Substitutions in a minibinder against RuvC

The target was the Holliday junction resolvase RuvC from Bacteroidota.

Target sequence: MDKNLIIGIDPGVKTGIAVYSKKEKKLLELHTVRIHRAFEIVTDMGAHIEMVRIEDARQRKWLGSGDAEAKKQGAGSVKRDCKIWEDFLQDKAIPFQMTSPGKVKTKISTGYFKALTGWQGVTSNHARDAAMLVWGF

Starting binder: MEELFRQLIDLQRRFLEEIERRRRERARRGSRRDDDDDDDEEYDSEVTREFERVLRRIRREIERSGSEEDRERFFHIIRNFFYGDDDQ

Folding the sequences together gives this model.
């Protein structure tokens, strides 16, 4: 069984998924889907997955901003999704790593991302974030 | 390749300074656009275009040469920029 895929997951209501090939050293797929579709996508590729890398909102350092109240409410939902992903991957015996959120996350524009990765397809903020978890492995 | 990597690191610094400047500007105005998408649309500056040019040159040069050493260094520079030093 040829396991060469590294999967990036950006959890949330809109879940970002990036499929990276170590053999080809490039991004093969990007998806932005609801979480139940994300589980199906990962299940379908299971035999080829070397590792899943997931952004873990539970490791986020608190920002301290007074305008963060709405983000606190959303962060609770994302933290729950992170636990669900962890349980799912453990149940499927798929190797995974929970990854700390990055410090310069929101400034990867589409043009930036395409220049960096060579990706020419459709993207979203969520898909680009997922791709950054795995790009370069 | 050393010159391209040096340019990349310098552009990363300038880019962070621009982002921080814009965040301070928004905070002073009290705007709640909150709205990563709005920032993406507005940030189409000379620094961004220059950054994209250098990234494409490095990527193409690595693809042409096949140098694993250069690829690993490129990856390290990019990952350090977004995630910081993880102390190897």
């Amino acid at each position: 069984m040829d396991k060469n895929l590294i999967i990036g997951i950006d959890p949330g209501v809109k879940t970002g998924i990036a499929v990276y090939s170590k053999k080809e050293k490039k991004l093969l797929e990007l998806h932005t889907v609801r979480i139940h579709r994300a589980f199906e996508i990962v299940t379908d590729m299971g035999a080829h997955i070397e590792m899943v890398r997931i952004e873990d909102a539970r490791q986020r350092k608190w920002l301290g901003s007074g305008d963060a109240e709405a983000k606190k409410q959303g962060a609770g939902s994302v933290k729950r999704d992170c636990k669900i992903w962890e349980d799912f991957l453990q149940d499927k015996a798929i190797p995974f790593q929970m990854t700390s959120p990055g410090k310069v996350k929101t400034k990867i524009s589409t043009g930036y991302f395409k220049a960096l990765t060579g990706w020419q397809g459709v993207t979203s903020n969520h898909a680009r974030d997922a791709a950054m978890l795995v790009w370069g492995f | 390749m050393e010159e391209l990597f040096r340019q990349l690191i310098d552009l990363q610094r300038r880019f962070l300074e621009e982002i921080e400047r814009r965040r301070r500007e928004r905070a002073r105005r009290g705007s709640r656009r909150d709205d990563d998408d709005d920032d993406d649309e507005e940030y189409d500056s000379e620094v961004t275009r220059e950054f994209e040019r250098v990234l494409r040159r490095i990527r193409r040069e690595i693809e042409r040469s096949g140098s694993e050493e250069d690829r690993e260094r490129f990856f390290h520079i990019i990952r350090n920029f977004f995630y910081g030093d993880d102390d190897q």

All structures and outcomes here were computed, and none was measured in an experiment.

The first mutant changed binder arginine 32 to asparagine and isoleucine 78 to leucine. Arg32, in a loop, had no steady partner, while Ile78 in helix 4 lay against target Leu116 and Trp135. When the pair was modeled, the complex was destabilized relative to the starting design, which remained the lead. Leu78 kept only target Leu116, and binder Phe74 also lost Trp135. Leucine's different branching may have fitted this hydrophobic patch less well.

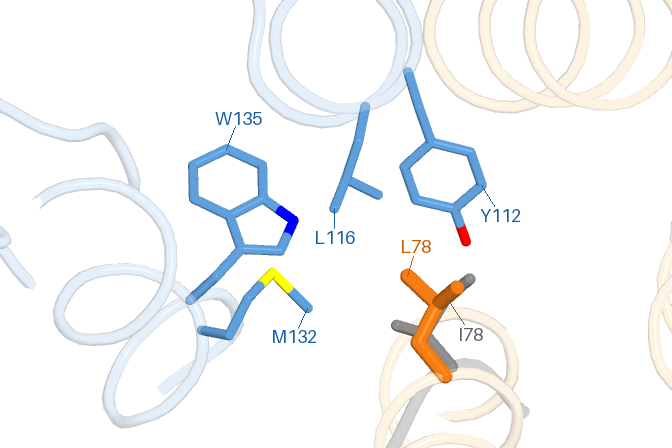
Isoleucine 78 to leucine, with the old side chain gray, the new one orange, and target residues including Leu116 and Trp135 blue. Each close-up shows one of several predicted models, with close polar atoms joined by dashes; some don't hold up in repeat predictions, and the text doesn't count them.

Next came isoleucine 19 to threonine in helix 1 and arginine 79 to lysine in helix 4. Ile19 had grazed target Val104 and Lys107; Arg79 had hydrogen-bonded to the backbone of target Met132, close to the like charge of target Arg53. With these substitutions, the binder was predicted to grip about as well as the current lead, and neither was kept. The pose shifted, and neither new residue held a steady contact. Relief from repulsion may have offset the lost bond.

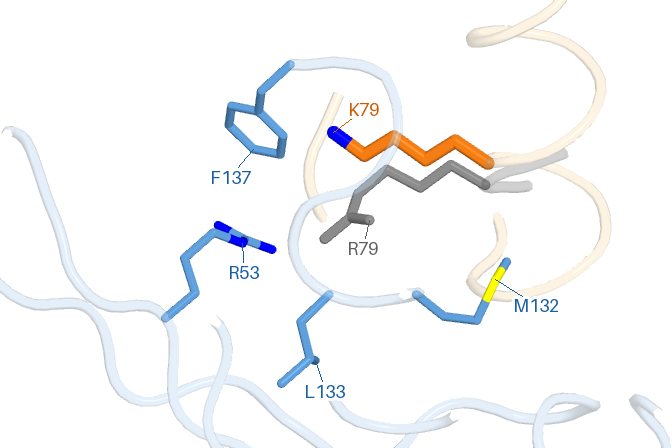
Arginine 79 to lysine, with target Arg53 and Met132.

The third mutant combined phenylalanine 51 to leucine, phenylalanine 75 to arginine and phenylalanine 82 to tyrosine. Phe51 in helix 3 had touched target Tyr112. In helix 4, Phe75 had covered target Trp135, Gly136 and Phe137, and Phe82 had rested against target Val104, Ile108 and Met132, with a backbone bond to Lys103. Against the current lead, the combination was predicted to make a far better binder, and it became the lead. Leu51 still met target Tyr112, and Arg75 bonded to the backbone of target Gly136. Tyr82 kept the old contacts and added hydrogen bonds to target Tyr112 and the Val104 backbone, while binder Arg71 gained bonds to target Tyr20 and the Phe137 backbone. Adding polar bonds around retained packing probably helped, though no substitution was isolated.

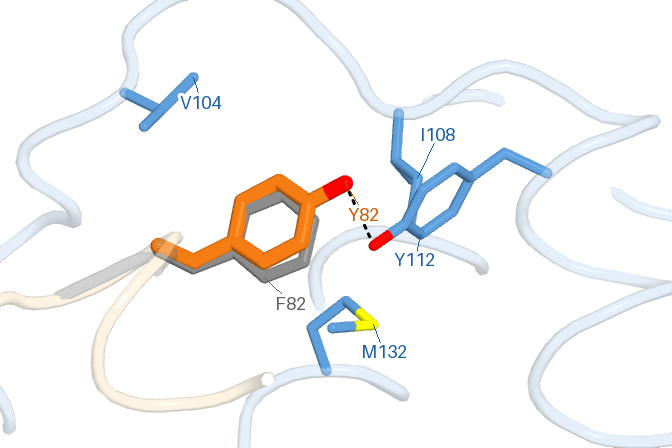
Phenylalanine 82 to tyrosine, with target Val104, Ile108, Tyr112 and Met132.

On that lead, isoleucine 19 to serine was paired with arginine 75 to glutamine. Ile19 had been resting on target Thr106, and Arg75 bonding to the target's Gly136 backbone. As a result of the substitutions, predicted affinity decreased. Ser19 only brushed its partner, Gln75 kept contact without the hydrogen bond, and binder Glu68 lost its salt bridge to target Lys25. Both shorter side chains may have lacked the necessary reach.

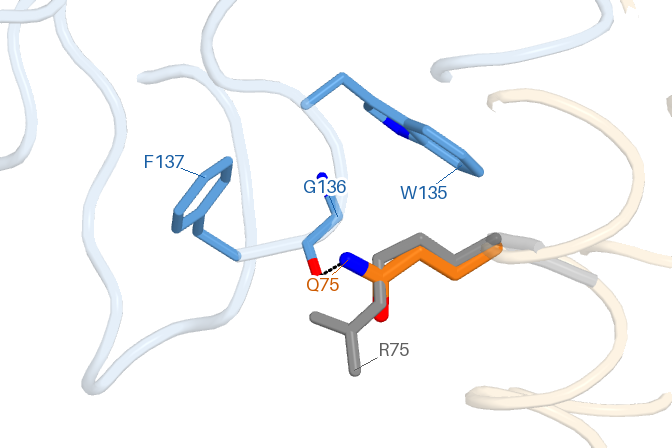
Arginine 75 to glutamine, with target Trp135, Gly136 and Phe137.

The binder was then changed by leucine 55 to isoleucine and glutamate 68 to lysine. Leu55 in helix 3 had nestled among target Tyr112, Ala115 and Leu116, and Glu68 in helix 4 had paired with target Lys25. What followed for computed binding was impairment. Ile55 kept the same neighbors, but the salt bridge disappeared, as did the bond from binder Arg71 to target Tyr20. Either the charge reversal or a β-branched residue in the helix could have been responsible.

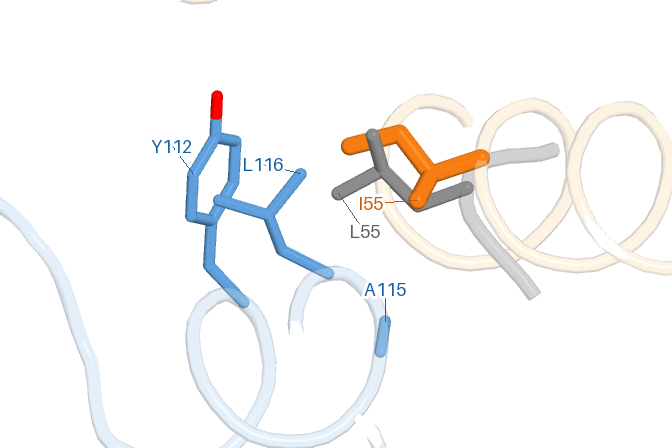
Leucine 55 to isoleucine, with target Tyr112, Ala115 and Leu116.

The sixth mutant carried leucine 51 to isoleucine, leucine 55 to alanine and arginine 56 to lysine, all in helix 3. Together the old residues had covered target Tyr112, Ala115 and Leu116. Benchmarked against the current lead, it ranked far lower for predicted binding. It could not be placed reliably on the target, so no contacts explained the result. Alanine at 55 plausibly removed too much hydrophobic surface.

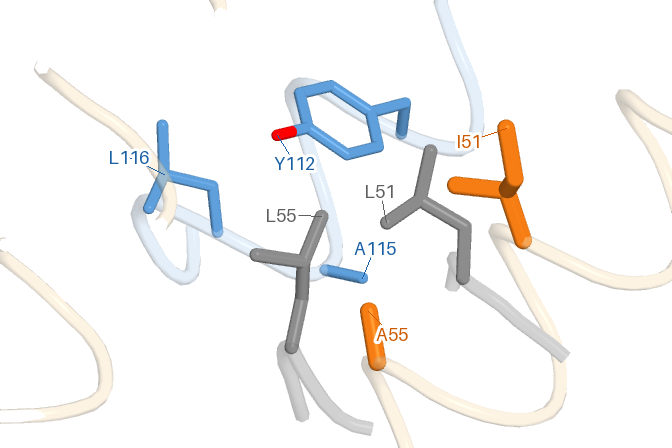
Leucine 55 to alanine and leucine 51 to isoleucine, with target Tyr112, Ala115 and Leu116.

Aspartate 36 to phenylalanine in helix 2 came with glutamate 52 to lysine and arginine 59 to lysine in helix 3. Asp36 had grazed target Asn125, and Glu52 had touched target Gly111, Tyr112 and Ala115, bonding to the Tyr112 backbone. Arg59 had bonded to the target's Ala115 backbone and lain along Thr117 and Gly118. When these were modeled, the complex was greatly destabilized. Phe36 reached target Lys107, but Lys52 lost target Tyr112, and Lys59 traded target Thr117 and Gly118 for Leu116. Binder Glu68 and Arg71 lost polar contacts too, suggesting a disturbance spread across helices 3 and 4.

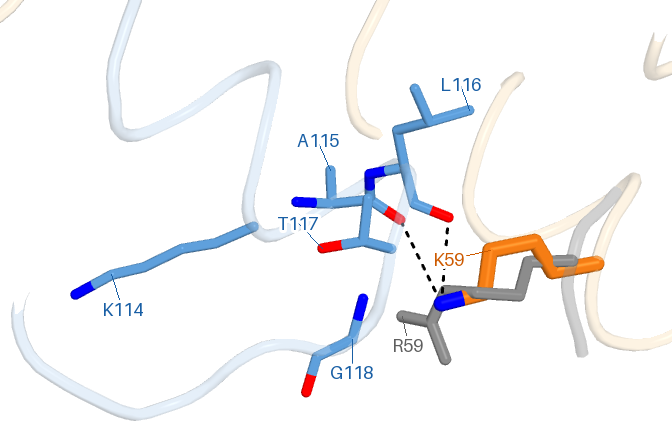
Arginine 59 to lysine, with target Ala115, Leu116, Thr117 and Gly118.

The eighth mutant changed glutamine 12 to histidine in helix 1 and tyrosine 83 to phenylalanine in helix 4. Gln12 had scarcely reached target Tyr112, and Tyr83 had sat against target Gly102. With both substitutions, the binder was predicted to grip better, and it became the lead. His12 lay against target Tyr112 and hydrogen-bonded to it. Phe83 added target Met132 and Leu133 and a backbone bond to Lys103. Binder Asp40 gained a bond to target Thr110, binder Phe81 met target Tyr112, and binder Tyr82 now bonded to target Asp129. Either the closer enclosure of Tyr112 or the less polar ring at 83 could have supplied the gain.

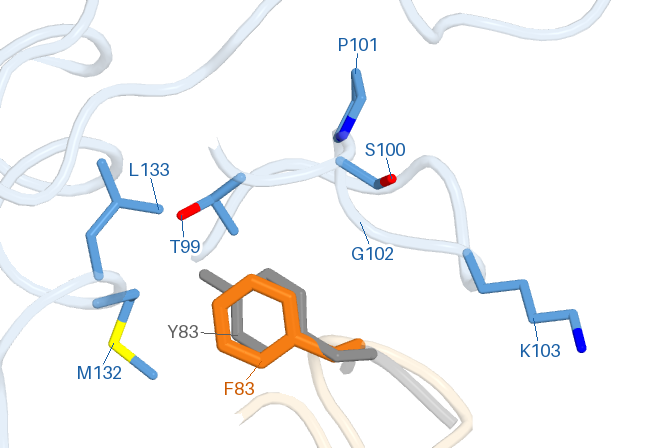
Tyrosine 83 to phenylalanine, with target Gly102, Lys103, Met132 and Leu133.

Next were aspartate 35 to glutamate, aspartate 39 to glutamate and phenylalanine 83 to tyrosine. Loop residue Asp35 had no steady partner, Asp39 in helix 2 had skimmed target Lys107 and Ser109, and Phe83 had held the contacts just described. Against the current lead, binding was predicted to be essentially unchanged, and the lead stayed. Glu35 remained free, Glu39 grazed target Asn125, and Tyr83 settled on target Pro101 and Gly102, apparently an adequate alternative seat for the ring.

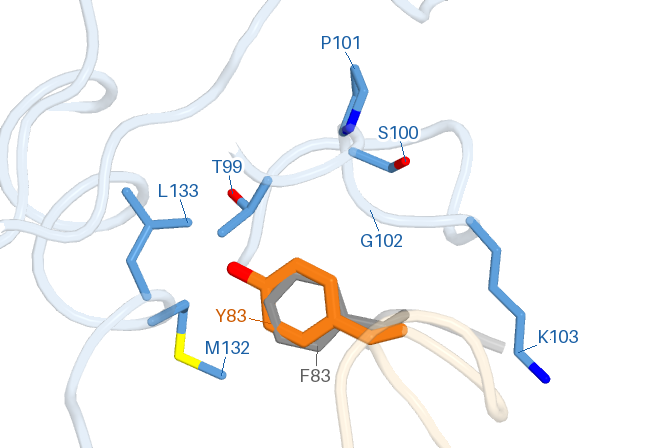
Phenylalanine 83 to tyrosine, with target Pro101, Gly102, Met132 and Leu133.

The tenth mutant joined histidine 12 to tyrosine, arginine 23 to lysine and aspartate 87 to proline. His12 had bonded to target Tyr112, Arg23 in helix 1 had no steady partner, and loop residue Asp87 had formed a salt bridge with target Arg53. As a result of the substitutions, predicted affinity fell sharply. Tyr12 preserved the histidine's contacts and Lys23 stayed free, but Pro87 lost the bridge. The pose shifted, costing binder Arg75 its bond to target Gly136 and binder Phe81 its contact with target Tyr112. The larger ring or proline's backbone constraint may have forced the move.

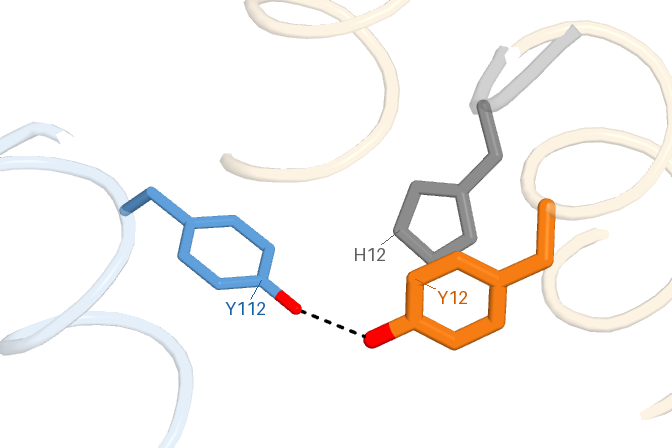
Histidine 12 to tyrosine, with target Tyr112.

Phenylalanine 83 to tyrosine was then paired with aspartate 85 to glutamate. Phe83 had engaged target Gly102, Lys103, Met132 and Leu133, while loop residue Asp85 had no lasting contact. No net effect on computed binding followed, and the lead stayed. Tyr83 again lay on target Pro101 and Gly102, and Glu85 remained free. The bridge from binder Asp87 to target Arg53 vanished, suggesting that its loss alone had not caused the previous decline.

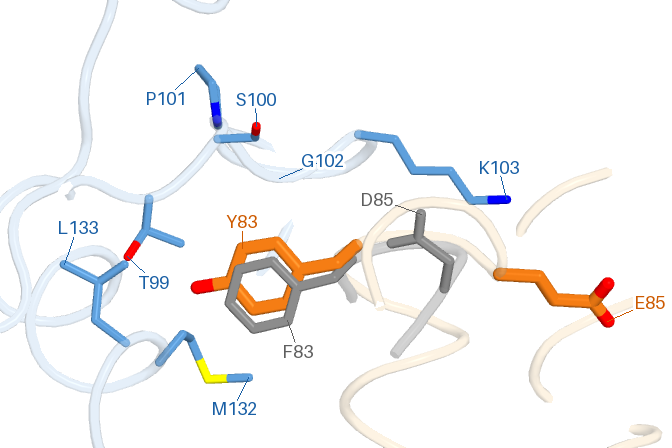
Phenylalanine 83 to tyrosine and aspartate 85 to glutamate, with target Pro101, Gly102 and Met132.

The twelfth mutant carried isoleucine 78 to leucine, tyrosine 82 to histidine and aspartate 85 to alanine. Ile78 had touched target Leu116 and Trp135, Tyr82 had lain against target Ile108 and Met132 while bonding to Asp129, and Asp85 had been free. Benchmarked against the current lead, it ranked far lower for predicted binding. No dependable bound arrangement emerged. Altering two packing residues in helix 4 seemed a likelier cause than the loop substitution.

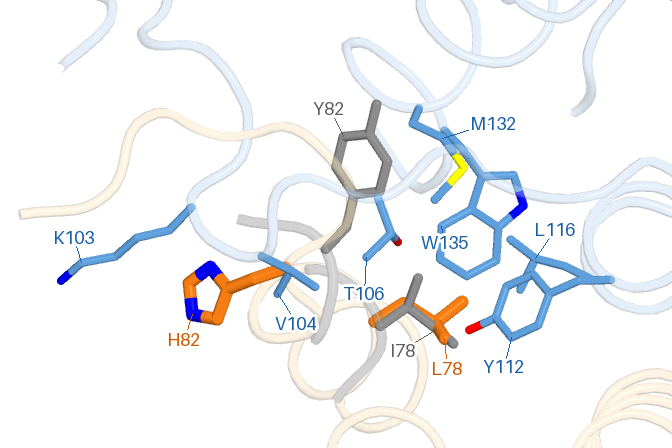
Tyrosine 82 to histidine and isoleucine 78 to leucine, laid onto the earlier design's pose, with target Tyr112, Leu116, Met132 and Trp135.

Helix 3 next received leucine 51 to lysine, leucine 55 to histidine and arginine 56 to serine. The old side chains had covered target Tyr112, Ala115 and Leu116. When this set was modeled, the complex was severely destabilized. The binder's position was too uncertain to assign contacts, but polar replacements for the two leucines probably suited this nonpolar surface poorly, since burying them means stripping away water.

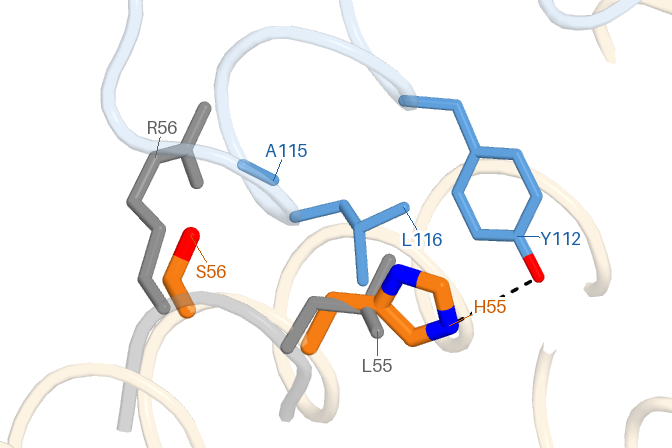
Leucine 55 to histidine and arginine 56 to serine, with target Tyr112, Ala115 and Leu116.

The fourteenth mutant changed tyrosine 82 to asparagine, phenylalanine 83 to leucine and aspartate 85 to alanine. The two rings had shared target Met132 and reached Ile108, Gly102 and Leu133 between them; binder Asp85 had no steady partner. With these substitutions, the binder was predicted to grip far worse. The prediction settled on no trustworthy placement. The smaller side chains presumably could not replace two broad aromatic surfaces.

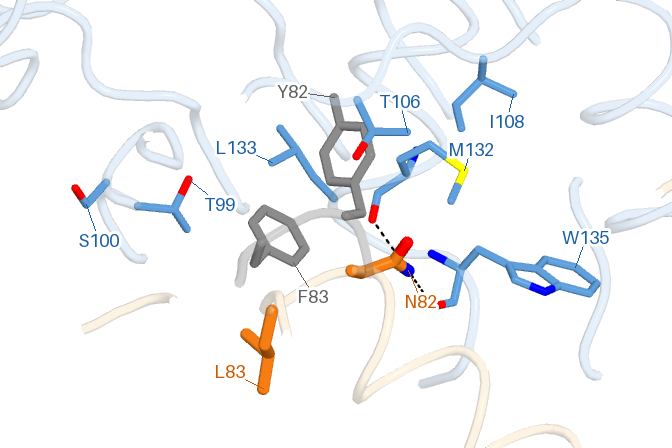
Tyrosine 82 to asparagine and phenylalanine 83 to leucine, with target Ile108, Met132 and Leu133.

Aspartate 35 to glutamate in the loop was combined with aspartate 37 to glutamate in helix 2. Neither aspartate had held a steady target contact. Against the current lead, the pair was predicted to leave binding about the same, and it was not carried forward. Glu35 just brushed target Lys107 and Glu37 stayed free, so these charge-preserving substitutions were probably too peripheral to matter.

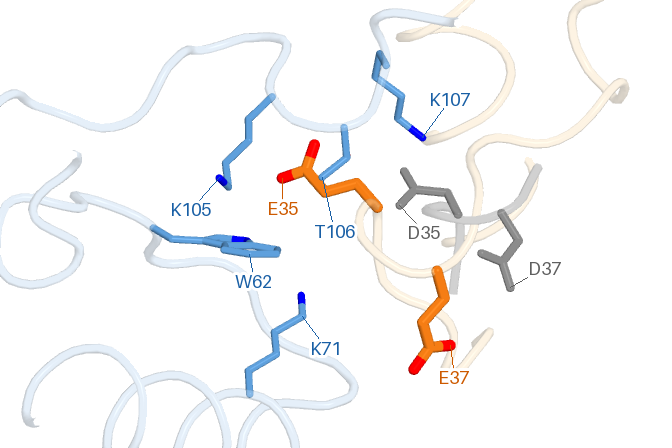
Aspartate 35 to glutamate and aspartate 37 to glutamate, with target Lys105, Thr106 and Lys107.

The sixteenth mutant paired aspartate 39 to glutamate with phenylalanine 83 to tyrosine. Asp39 had skimmed target Lys107 and Ser109, and Phe83 had rested on target Gly102, Met132 and Leu133. After these substitutions, predicted affinity held, and the lead was retained. The Glu39 backbone bonded to target Asn125, and Tyr83 returned to target Pro101 and Gly102. The repeated tolerance of tyrosine suggested that His12 had supplied much of the eighth mutant's gain, although it was never tested alone.

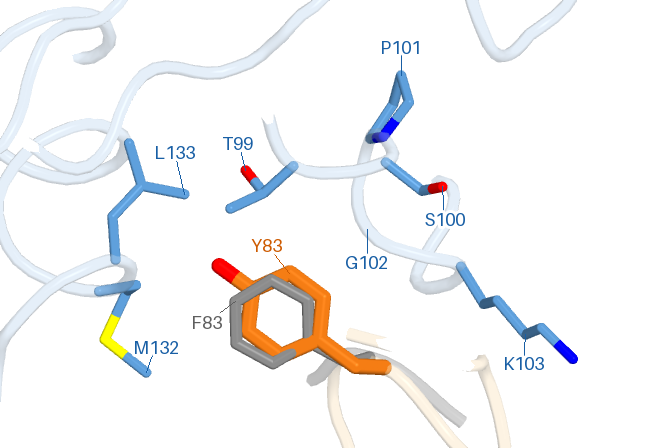
Phenylalanine 83 to tyrosine, with target Pro101, Gly102, Met132 and Leu133.

The binder was next changed by leucine 51 to lysine, leucine 55 to alanine and phenylalanine 74 to alanine. The leucines had covered target Tyr112, Ala115 and Leu116, and Phe74 in helix 4 had touched target Leu116 and Trp135. What followed for computed binding was severe impairment. Lys51 and Ala55 kept their neighbors, but Ala74 only grazed target Trp135, and binder His12 and Arg79 lost hydrogen bonds. The alanines likely left the hydrophobic interface underfilled even where contact persisted.

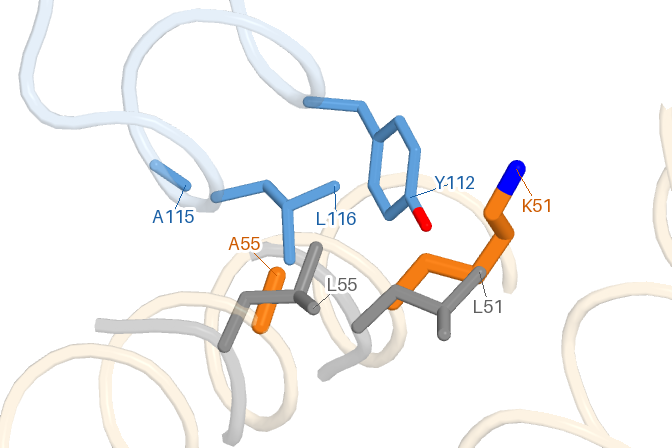
Leucine 55 to alanine and leucine 51 to lysine, with target Tyr112, Ala115 and Leu116.

The eighteenth mutant carried tyrosine 43 to serine, arginine 56 to isoleucine and glutamate 68 to lysine. Tyr43 in helix 2 had brushed target Lys107, Arg56 had touched target Ala115, and Glu68 had paired with target Lys25. Benchmarked against the current lead, it ranked about equally for predicted binding and was not kept. Ile56 retained target Ala115, while Ser43 and Lys68 had no steady partners. The salt bridge thus seemed dispensable, pointing toward Ile55 as the fifth mutant's likelier problem.

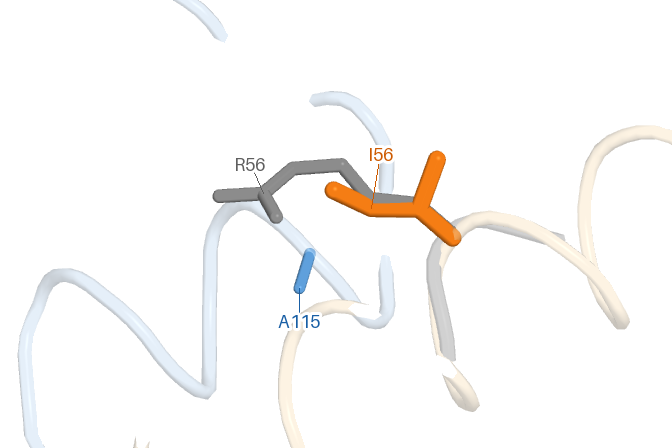
Arginine 56 to isoleucine, with target Ala115.

Aspartate 40 to glutamate and glutamate 41 to aspartate, both in helix 2, came with arginine 75 to tyrosine. Asp40 had bonded to target Thr110 and formed a salt bridge with Arg128, binder Glu41 had been free, and Arg75 had bonded to the target's Gly136 backbone. When these were modeled, the complex was destabilized. Glu40 only skimmed target Ser109, Asp41 stayed free, and Tyr75 lay on target Trp135 and Gly136 without the hydrogen bond. Lost polar contacts at 40, 75 or both probably contributed.

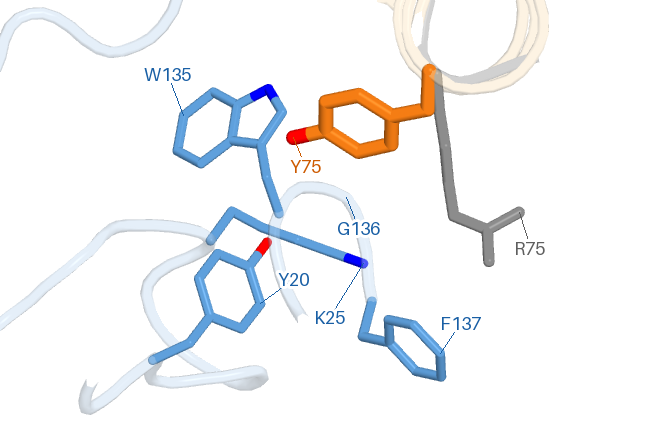
Arginine 75 to tyrosine, with target Trp135, Gly136 and Phe137.

The best design overall was the eighth mutant, which had a confidently modeled interface and was predicted to bind far better than the start. It carried Leu51, Arg75 and Tyr82 from the third mutant, plus His12 and Phe83.

Final binder: MEELFRQLIDLHRRFLEEIERRRRERARRGSRRDDDDDDDEEYDSEVTRELERVLRRIRREIERSGSEEDRERFRHIIRNFYFGDDDQ

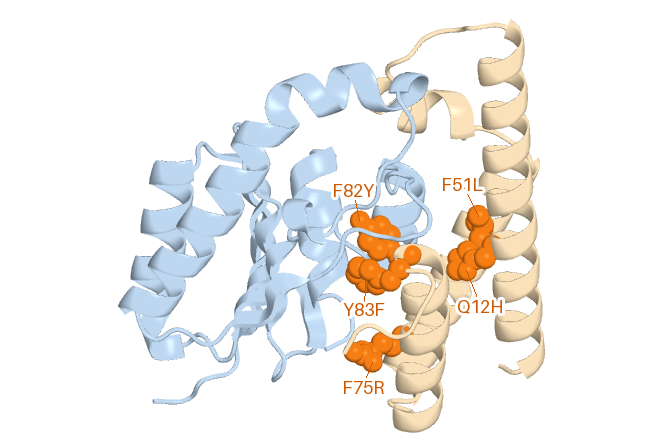
The whole final complex, with the target pale blue, the binder pale orange and side chains that differ from the start as orange spheres.

The predictions favored a binder that covered target Tyr112, Ala115, Leu116 and Trp135 with substantial hydrophobic side chains: leucines at binder positions 51 and 55, phenylalanine at 74 and isoleucine at 78. They also favored tyrosine at 82, combining packing against target Ile108 and Met132 with a hydrogen bond, and either phenylalanine or tyrosine at 83. Around this core, the preferred polar residues were His12 against target Tyr112, Asp40 against target Thr110 and Arg128, and arginines at 59 and 75 reaching the target backbone.

Binder positions 43, 56 and 68 tolerated the eighteenth mutant's substitutions, and 35, 37, 39 and 85 accepted either acidic residue. The predictions disfavored mutants that shrank or rebranched the core side chains or made the leucines polar, removed the rings at 82 and 83, or replaced Arg75 with glutamine or tyrosine. Because every mutant combined substitutions, these preferences for individual positions remained inferences.